# Reading the interface between a minibinder and adenine phosphoribosyltransferase

The binder covers a surface of adenine phosphoribosyltransferase from Chloroflexota made up of a strand near the enzyme's N-terminus, the helices and loops around it, and a stretch near its C-terminus. The binder itself is a 90-residue miniprotein. All structures and binding effects described here come from computation rather than experiment.

Target sequence: MPDTDLTRALGRAGLVQFGRYIQPDGSAWPVALRLRWLPSYPALLGEVAAALEPLLNGLPGDRVLTTVDATPIGIALGLRTGLPVVYPYGRVLDYTAAYAIEGAYDVGHPTLLLADVLVDAAHADAITALARRVGLDVEAVLAVIDVGLGARAGLEAAGYAVRSALALREMLPVLEGVDLLPSRMRGTVEKWLDEYGE

Starting binder sequence: GSYDDEGEDYSASAERDGSDITATIKYTDEDGYENEQYIFFNADDEDSHDFLNRLFDDPDDEEAIERAYRQGQREMVKEAFKLARKLLKE

The two are predicted to dock like this:
């Protein structure tokens, strides 16, 4: 059963927005997922972390590695689970554009990688690059929301288990059912997912 | 019907089609991209009427104020909601 309570909470908090959002490549998305705002909603951040916790079942991991945008969510998850968190942090040297991985870890530690959202194949490539940077043994990628634009397939092809608390396509009927998303706009988002998703 | 209003770095509008009311905020984000945010109300929905009336008729209604504020912390959201409220009365 999809987590309908979390979907409603995210929608009522304004973190799932609908409209026309221009991306760096010039394309227009009908949706924006404002998960970077979660630290301003501490109770909701806690609910997100709680929804991620069951996704850990059956996975070997003794710490969490976050993407840049997932660091606050990872910290909340770490507080609930006792898992140490490591995360990308500011450039130390000018000759690379890559963030250093901050925190206490050693080569070979079994690690769960956490993203806030999963997007497309290019995003899967970036996550894969992060997973390979510091010798951590990453076997799974967790996310709050799978947008459904191909990242899951790309990560699975790279050898990772992929789990998400929510999938955007499954959130739409829940948001419609509480009048946060009219049927016409739901159709627009579904057409977009059909055209660009995998 | 429809209504428009324009602020310094945004424009707000609202349109009604049958029972569906769409409040739209057009704005330029910090990276220079021009975006549109849609916020939906339904004229047959008691919650839509209750929220919009409380937001503007009772300046001490903390629940309504907090709900409006959660729409992304943009001041222009309240202007769009004012226009949507006008359309409820059609």
């Amino acid at each position: 059963m999809p987590d309908t309570d979390l979907t409603r909470a995210l929608g009522r908090a304004g973190l799932v927005q609908f409209g026309r959002y221009i991306q760096p490549d010039g394309s227009a998305w009908p949706v924006a997922l404002r998960l970077r705002w979660l630290p301003s909603y501490p109770a909701l951040l806690g609910e997100v972390a709680a929804a991620l916790e069951p996704l850990l079942n059956g996975l070997p991991g003794d710490r969490v590695l976050t993407t840049v945008d997932a660091t606050p969510i990872g910290i909340a998850l770490g507080l609930r689970t006792g898992l140490p968190v490591v995360y990308p942090y500011g450039r130390v040297l000018d000759y690379t554009a890559a963030y250093a991985i901050e925190g206490a870890y050693d080569v070979g530690h079994p690690t769960l990688l956490l993203a806030d959202v999963l997007v497309d194949a290019a995003h899967a490539d970036a996550i894969t690059a992060l997973a390979r940077r510091v010798g951590l043994d990453v076997e799974a990628v967790l996310a709050v929301i799978d947008v459904g634009l191909g990242a899951r397939a790309g990560l699975e092809a790279a050898g990772y288990a992929v789990r998400s608390a929510l999938a955007l396509r499954e959130m739409l009927p829940v948001l419609e059912g509480v009048d946060l998303l009219p049927s016409r706009m739901r159709g627009t988002v579904e057409k977009w997912l059909d055209e660009y998703g995998e | 019907g429809s209504y428009d209003d324009e602020g310094e770095d945004y424009s707000a509008s609202a349109e009604r089609d049958g029972s569906d009311i769409t409040a739209t905020i057009k704005y330029t984000d910090e990276d220079g991209y021009e975006n549109e945010q849609y916020i939906f109300f339904n004229a047959d929905d008691e919650d839509s009427h209750d929220f919009l009336n409380r937001l503007f008729d009772d300046p001490d209604d903390e629940e309504a104020i907090e709900r409006a504020y959660r729409q992304g912390q943009r001041e222009m959201v309240k202007e769009a909601f004012k226009l949507a409220r006008k359309l409820l009365k059609e």

In the starting model, the binder's fourth strand pairs with the target strand: the backbones of binder Glu36 and Tyr38 hydrogen-bond to those of target Arg20 and Phe18, respectively. Every change is made in the binder, and each mutant is compared with the parent sequence, meaning the best design up to that point.

## The fourth strand and the loop beyond it

Should the combination of p.Glu34Gln, p.Glu36Asp and p.Phe40Met be avoided?

Prediction: Yes, modelled binding drops.

Binder Phe40 rests against target Phe18, Pro182 and Met185, a nonpolar patch well suited to a broad aromatic ring. The slimmer methionine keeps only the Pro182 contact. Binder Asp36 preserves the backbone pairing and packing with target Arg20, and position 34 still only grazes target Arg20 and Ile22. Losing the ring is the likeliest cause, although the changes are not tested separately. The parent sequence stays.

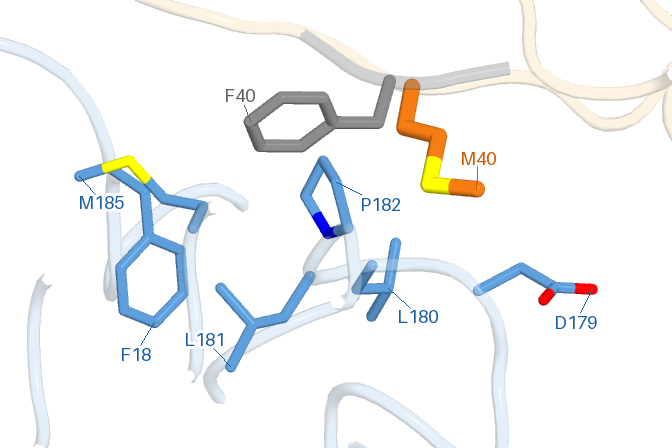
Binder p.Phe40Met beside target Phe18, Pro182 and Met185, with the old side chain in gray, the new one in orange and target residues in blue. These views use one predicted model apiece and draw its polar contacts as dashes; the text goes by what most predictions agree on, which may be fewer bonds.

Does a mutant carrying p.Glu36Val and p.Phe40Thr bind the target more tightly than the parent sequence?

Prediction: No; binding is expected to be far weaker.

Binder Thr40 touches target Pro182 and gains a hydrogen bond to the backbone of target Asp179, but gives up target Phe18 and Met185. A small polar side chain seems a poor exchange for that nonpolar coverage. Binder Val36 keeps its contacts with target Arg20, yet removes a negative charge near that arginine, which may also contribute. Neither change is kept.

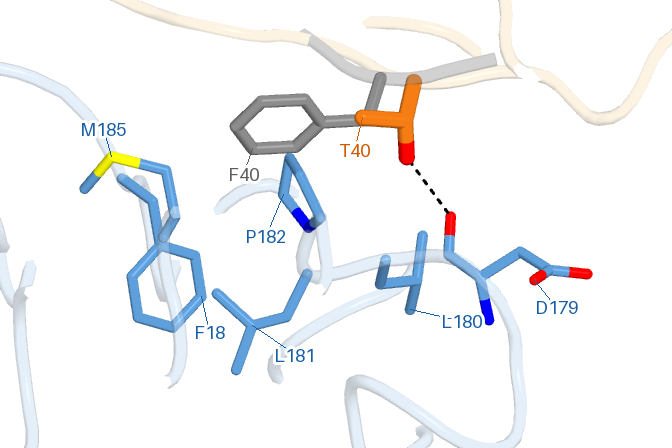
Binder p.Phe40Thr among target Phe18, Asp179, Pro182 and Met185.

Is binding to the target worse or better with p.Asp45Asn and p.Gln73Glu?

Prediction: Better, according to the model.

Binder Asp45, in a loop, holds a negative charge close to target Asp179. Asparagine is similar in size but neutral, and its amide hydrogen-bonds to Asp179, plausibly turning repulsion into attraction. In the binder's third helix, Gln73 has no lasting target contact, whereas Glu73 brushes target Gln17 and Trp37. Either change could contribute, and both enter the parent sequence.

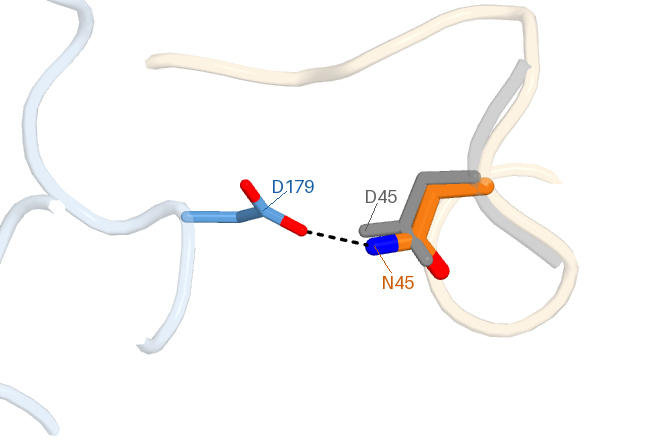
Binder p.Asp45Asn next to target Asp179.

## The paired strands and the loop around binder position 70

Should p.Gln37Met be avoided?

Prediction: Not necessarily; its computed effect is neutral.

Binder Gln37, on the fourth strand, only skims target Gln17, Phe18, Gly19 and Tyr21 in this parent sequence. Methionine settles against Gln17, while elsewhere a salt bridge between binder Asp17 and target Arg184 disappears. The gain and loss may offset each other, and the binder keeps Gln37.

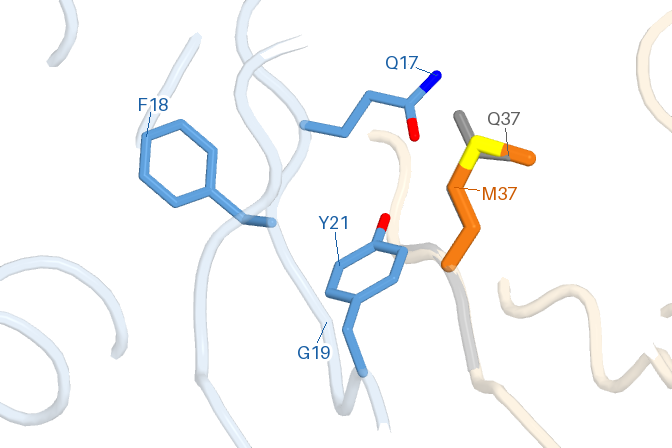
Binder p.Gln37Met with target Gln17, Phe18, Gly19 and Tyr21.

With p.Glu36His and p.Arg70Val, does the binder hold the target more tightly?

Prediction: No; modelled binding is weaker.

Binder His36 maintains the backbone pairing and packing with target Arg20, but lacks glutamate's complementary charge. In the loop, binder Arg70 lies against target Trp37; the short valine loses that contact, and binder Gln71 takes it up. Either the missing charge or the altered loop could be responsible. The parent sequence stands.

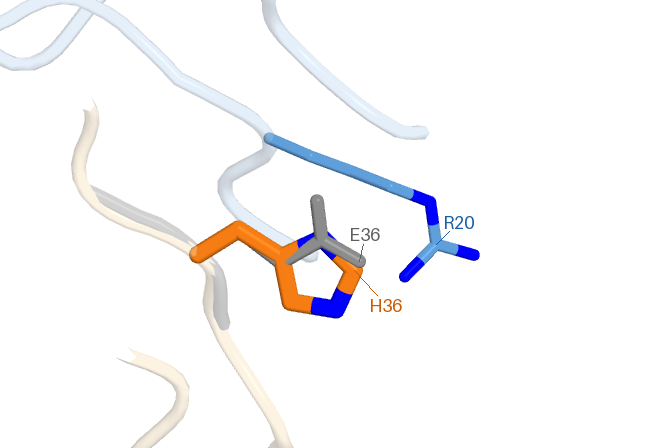
Binder p.Glu36His alongside target Arg20.

Do p.Ala12Val, p.Arg70Tyr and p.Gln71Gly together make binding worse or better?

Prediction: Binding is expected to be better.

Binder position 70 trades its packing against target Trp37 for a hydrogen bond from its backbone to target Tyr41. Neither binder position 71 nor position 12, on the second strand, touches the target consistently before or after. Elsewhere, binder Asn45 now also nestles against target Asp179, and binder Asp17 loses its salt bridge to target Arg184.

Glycine permits backbone shapes that other residues resist, so it may help the loop settle, but this mutant cannot assign credit. All three changes are carried forward.

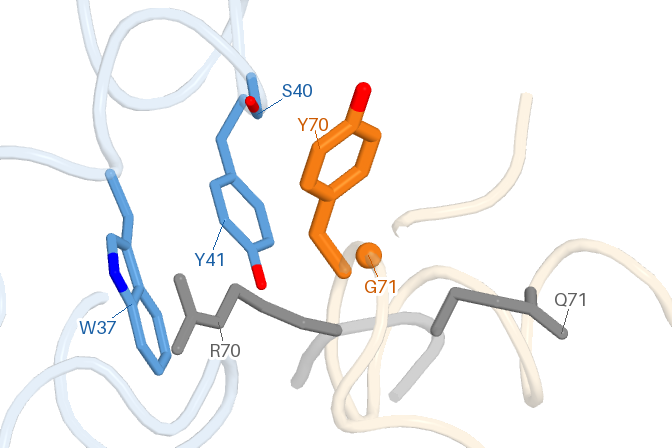
Binder p.Arg70Tyr and p.Gln71Gly near target Trp37, Ser40 and Tyr41.

Is the pair p.Glu34Leu and p.Asn35His one to avoid?

Prediction: Not necessarily; computed binding stays about level.

On the fourth strand, binder Asn35 leans on target Tyr21 and hydrogen-bonds to the backbone of target Ile22. Histidine, also able to hydrogen-bond, does both and adds packing against Ile22. Binder Leu34 remains at the fringe, and binder Arg67 gains contact with target Arg12. The additions bring no clear predicted benefit, so neither change is adopted.

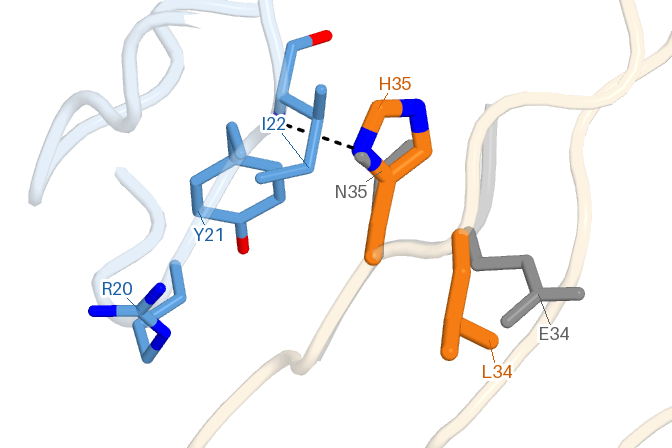
Binder p.Asn35His and p.Glu34Leu with target Arg20, Tyr21 and Ile22.

Does the mutant with p.Gln37Arg and p.Ala68Leu bind more tightly than the parent sequence?

Prediction: No, modelled binding is essentially unchanged.

Binder Gln37 now lies against target Gln17, and arginine does the same without finding a partner for its charge. Binder position 68, in the second helix, makes no persistent target contact as either residue. The parent sequence is retained.

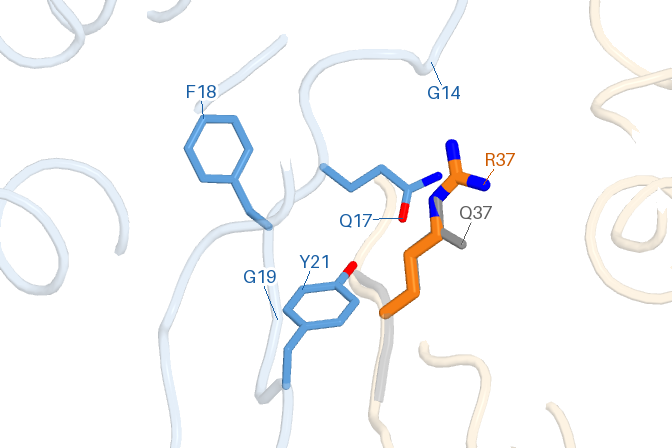
Binder p.Gln37Arg near target Gly14, Gln17 and Tyr21.

## The flanks of the paired strands

Is binding worse or better with p.Tyr33Met?

Prediction: Neither; the model finds it about the same.

Binder Tyr33, early in the fourth strand, covers target Ile22 and Pro24. Methionine retains only Ile22, suggesting that a flexible nonpolar side chain suffices and that the Pro24 contact matters little. Tyr33 stays.

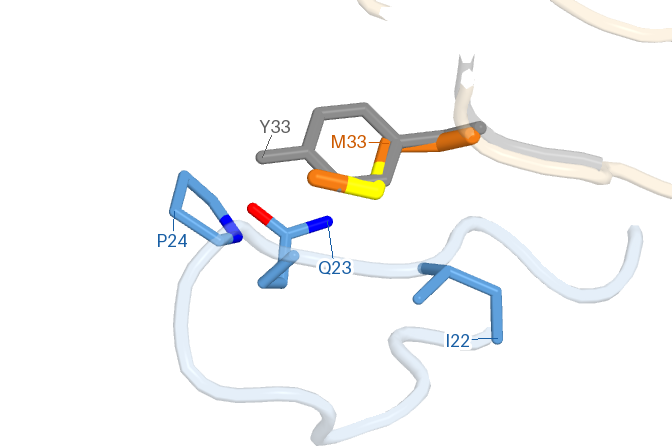
Binder p.Tyr33Met beside target Ile22, Gln23 and Pro24.

Should the reversion p.Tyr70Arg be avoided?

Prediction: Not necessarily; it is expected to be neutral.

The backbone hydrogen bond to target Tyr41 disappears, and binder Arg70 makes only glancing contact with target Arg12, Ala13, Gly14, Trp37 and Tyr41. Tyrosine therefore seems unnecessary for the earlier gain, which may owe more to binder Gly71, Val12 or both. The parent sequence keeps Tyr70.

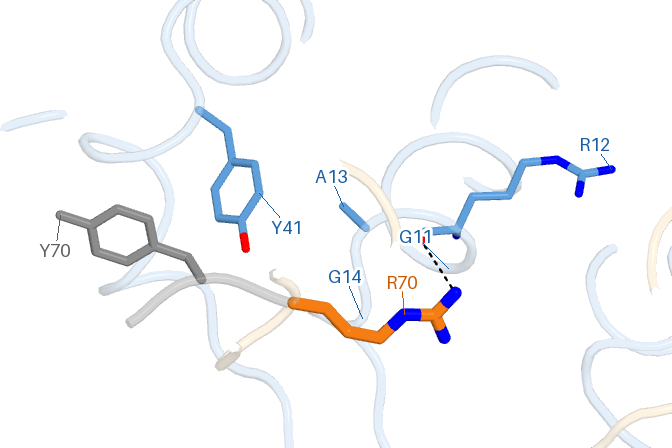
Binder p.Tyr70Arg, with the old binder laid onto the new pose, near target Arg12, Ala13, Gly14 and Tyr41.

Do p.Gln37Arg, p.Tyr69Arg and p.Tyr70Arg together give tighter binding?

Prediction: No, computed binding hardly moves.

Binder Arg37 still meets target Gln17, and position 69, in the second helix, only grazes target Tyr41 before and after. Binder Arg70 again exchanges the backbone hydrogen bond for light contacts. None of these arginines forms a salt bridge with the target, which may explain the indifference to added charge. None is kept.

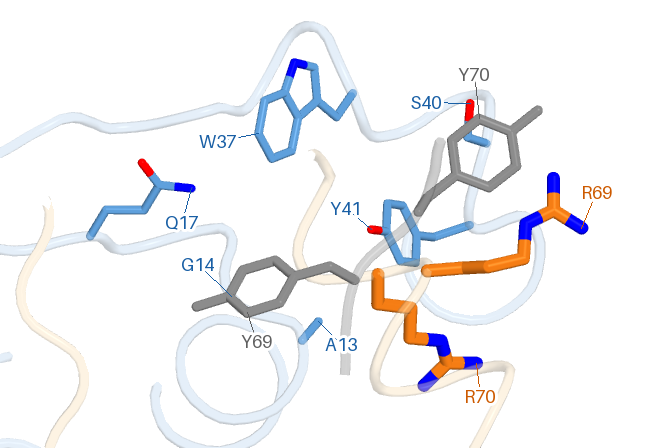
Binder p.Tyr70Arg and p.Tyr69Arg with target Ala13, Gly14, Trp37 and Tyr41.

Does p.Tyr33Phe leave binding worse or better?

Prediction: Neither; it is essentially unchanged in the model.

Phenylalanine lacks tyrosine's hydroxyl but covers target Ile22 and Pro24 just the same. Together with the methionine result, this suggests that binder position 33 supplies mainly nonpolar contact. The parent sequence stays as it is.

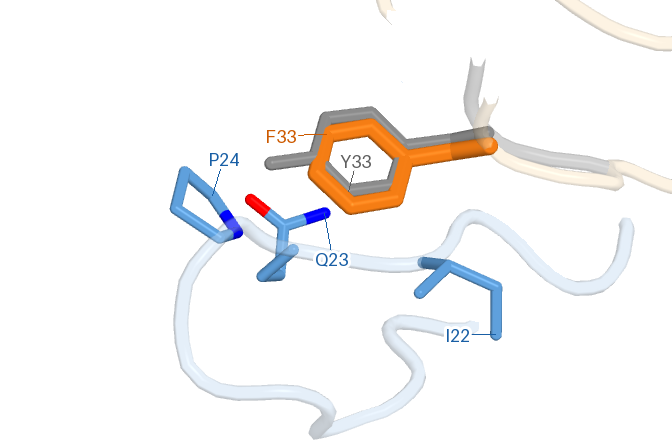
Binder p.Tyr33Phe next to target Ile22, Gln23 and Pro24.

## From target Asp179 to target Gln17

Should p.Phe41Ser with p.Asn45Gln be avoided?

Prediction: Yes, binding is expected to fall.

Binder Gln45, one carbon longer than asparagine, still touches target Asp179 but loses the hydrogen bond. Binder Phe40 also loses contact with target Leu180, as binder Asn42 does with target Asp179. Binder position 41 has no regular target contact either way, though its ring may support the fourth strand from within the binder. Poorer amide placement, lost support or both could explain the result. Both changes are dropped.

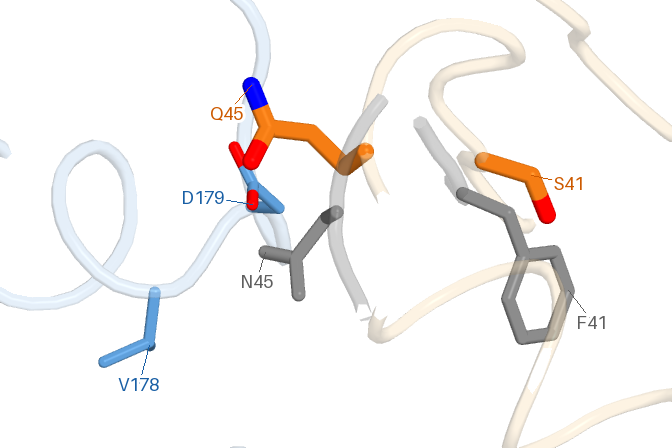
Binder p.Asn45Gln and p.Phe41Ser with target Val178 and Asp179.

Does the p.Tyr38Phe mutant bind more tightly than the parent sequence?

Prediction: No, modelled binding is much the same.

Binder Phe38 preserves the backbone pairing with target Phe18 and the packing against target Phe18, Gly19 and Met185. The hydroxyl appears dispensable, since the ring and backbone can supply these contacts. Tyr38 remains.

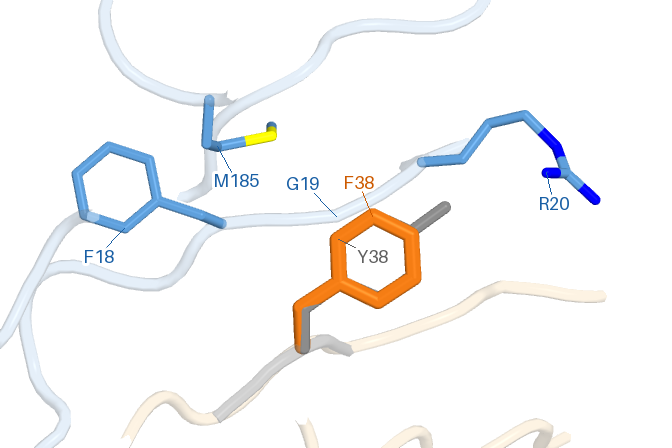
Binder p.Tyr38Phe among target Phe18, Gly19, Arg20 and Met185.

Is binding to the target worse or better with p.Gln37Leu?

Prediction: Computed binding is better.

Binder Leu37 sits against target Gln17, as glutamine does. The new contacts arise elsewhere: binder Tyr70 reaches target Gln17, and binder Arg67 meets target Arg12. Touching Gln17 from position 37 cannot be the whole explanation, because arginine and, in an earlier parent sequence, methionine do so without benefit. Leucine's branched, nonpolar shape may help neighbouring parts of the binder settle onto the target. The change is kept.

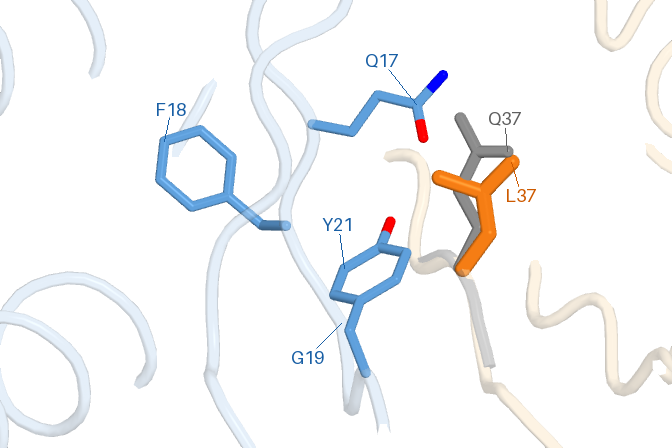
Binder p.Gln37Leu with target Gln17, Phe18, Gly19 and Tyr21.

## The whole interface

The best design carries p.Ala12Val, p.Gln37Leu, p.Asp45Asn, p.Arg70Tyr, p.Gln71Gly and p.Gln73Glu. It is predicted to bind far better than the starting design, and its interface is modelled with confidence.

Final binder sequence: GSYDDEGEDYSVSAERDGSDITATIKYTDEDGYENELYIFFNADNEDSHDFLNRLFDDPDDEEAIERAYYGGEREMVKEAFKLARKLLKE

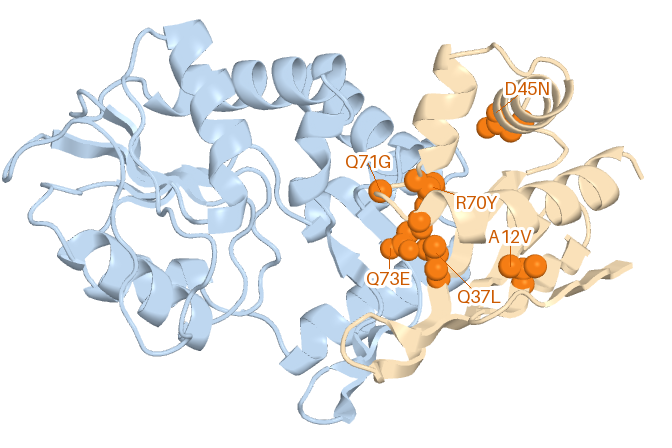
The final complex, with the target in pale blue, the binder in pale orange and side chains that differ from the start as orange spheres.

The predictions favor a binder strand that pairs with target Phe18 and Arg20 through positions 38 and 36. Along it, they favor leucine at 37 and phenylalanine at 40, whose ring finally rests on target Leu180, Leu181, Pro182 and Met185. Tyrosine or phenylalanine serves at 38, either of these or methionine at 33, and a hydrogen-bonding asparagine or histidine at 35.

Beyond the strand, the favored design places neutral Asn45 against target Asp179. Binder Gly71 makes backbone hydrogen bonds to target Ala13 and Tyr41, and binder Glu73 forms a salt bridge with target Arg34, though none of these three binder residues is tested alone.

The predictions argue against methionine or threonine at binder position 40, aspartate or glutamine at 45, and replacing Glu36, with the caution that each warning comes from combined changes. Arginines at binder positions 37, 69 and 70 are tolerated but bring no predicted gain.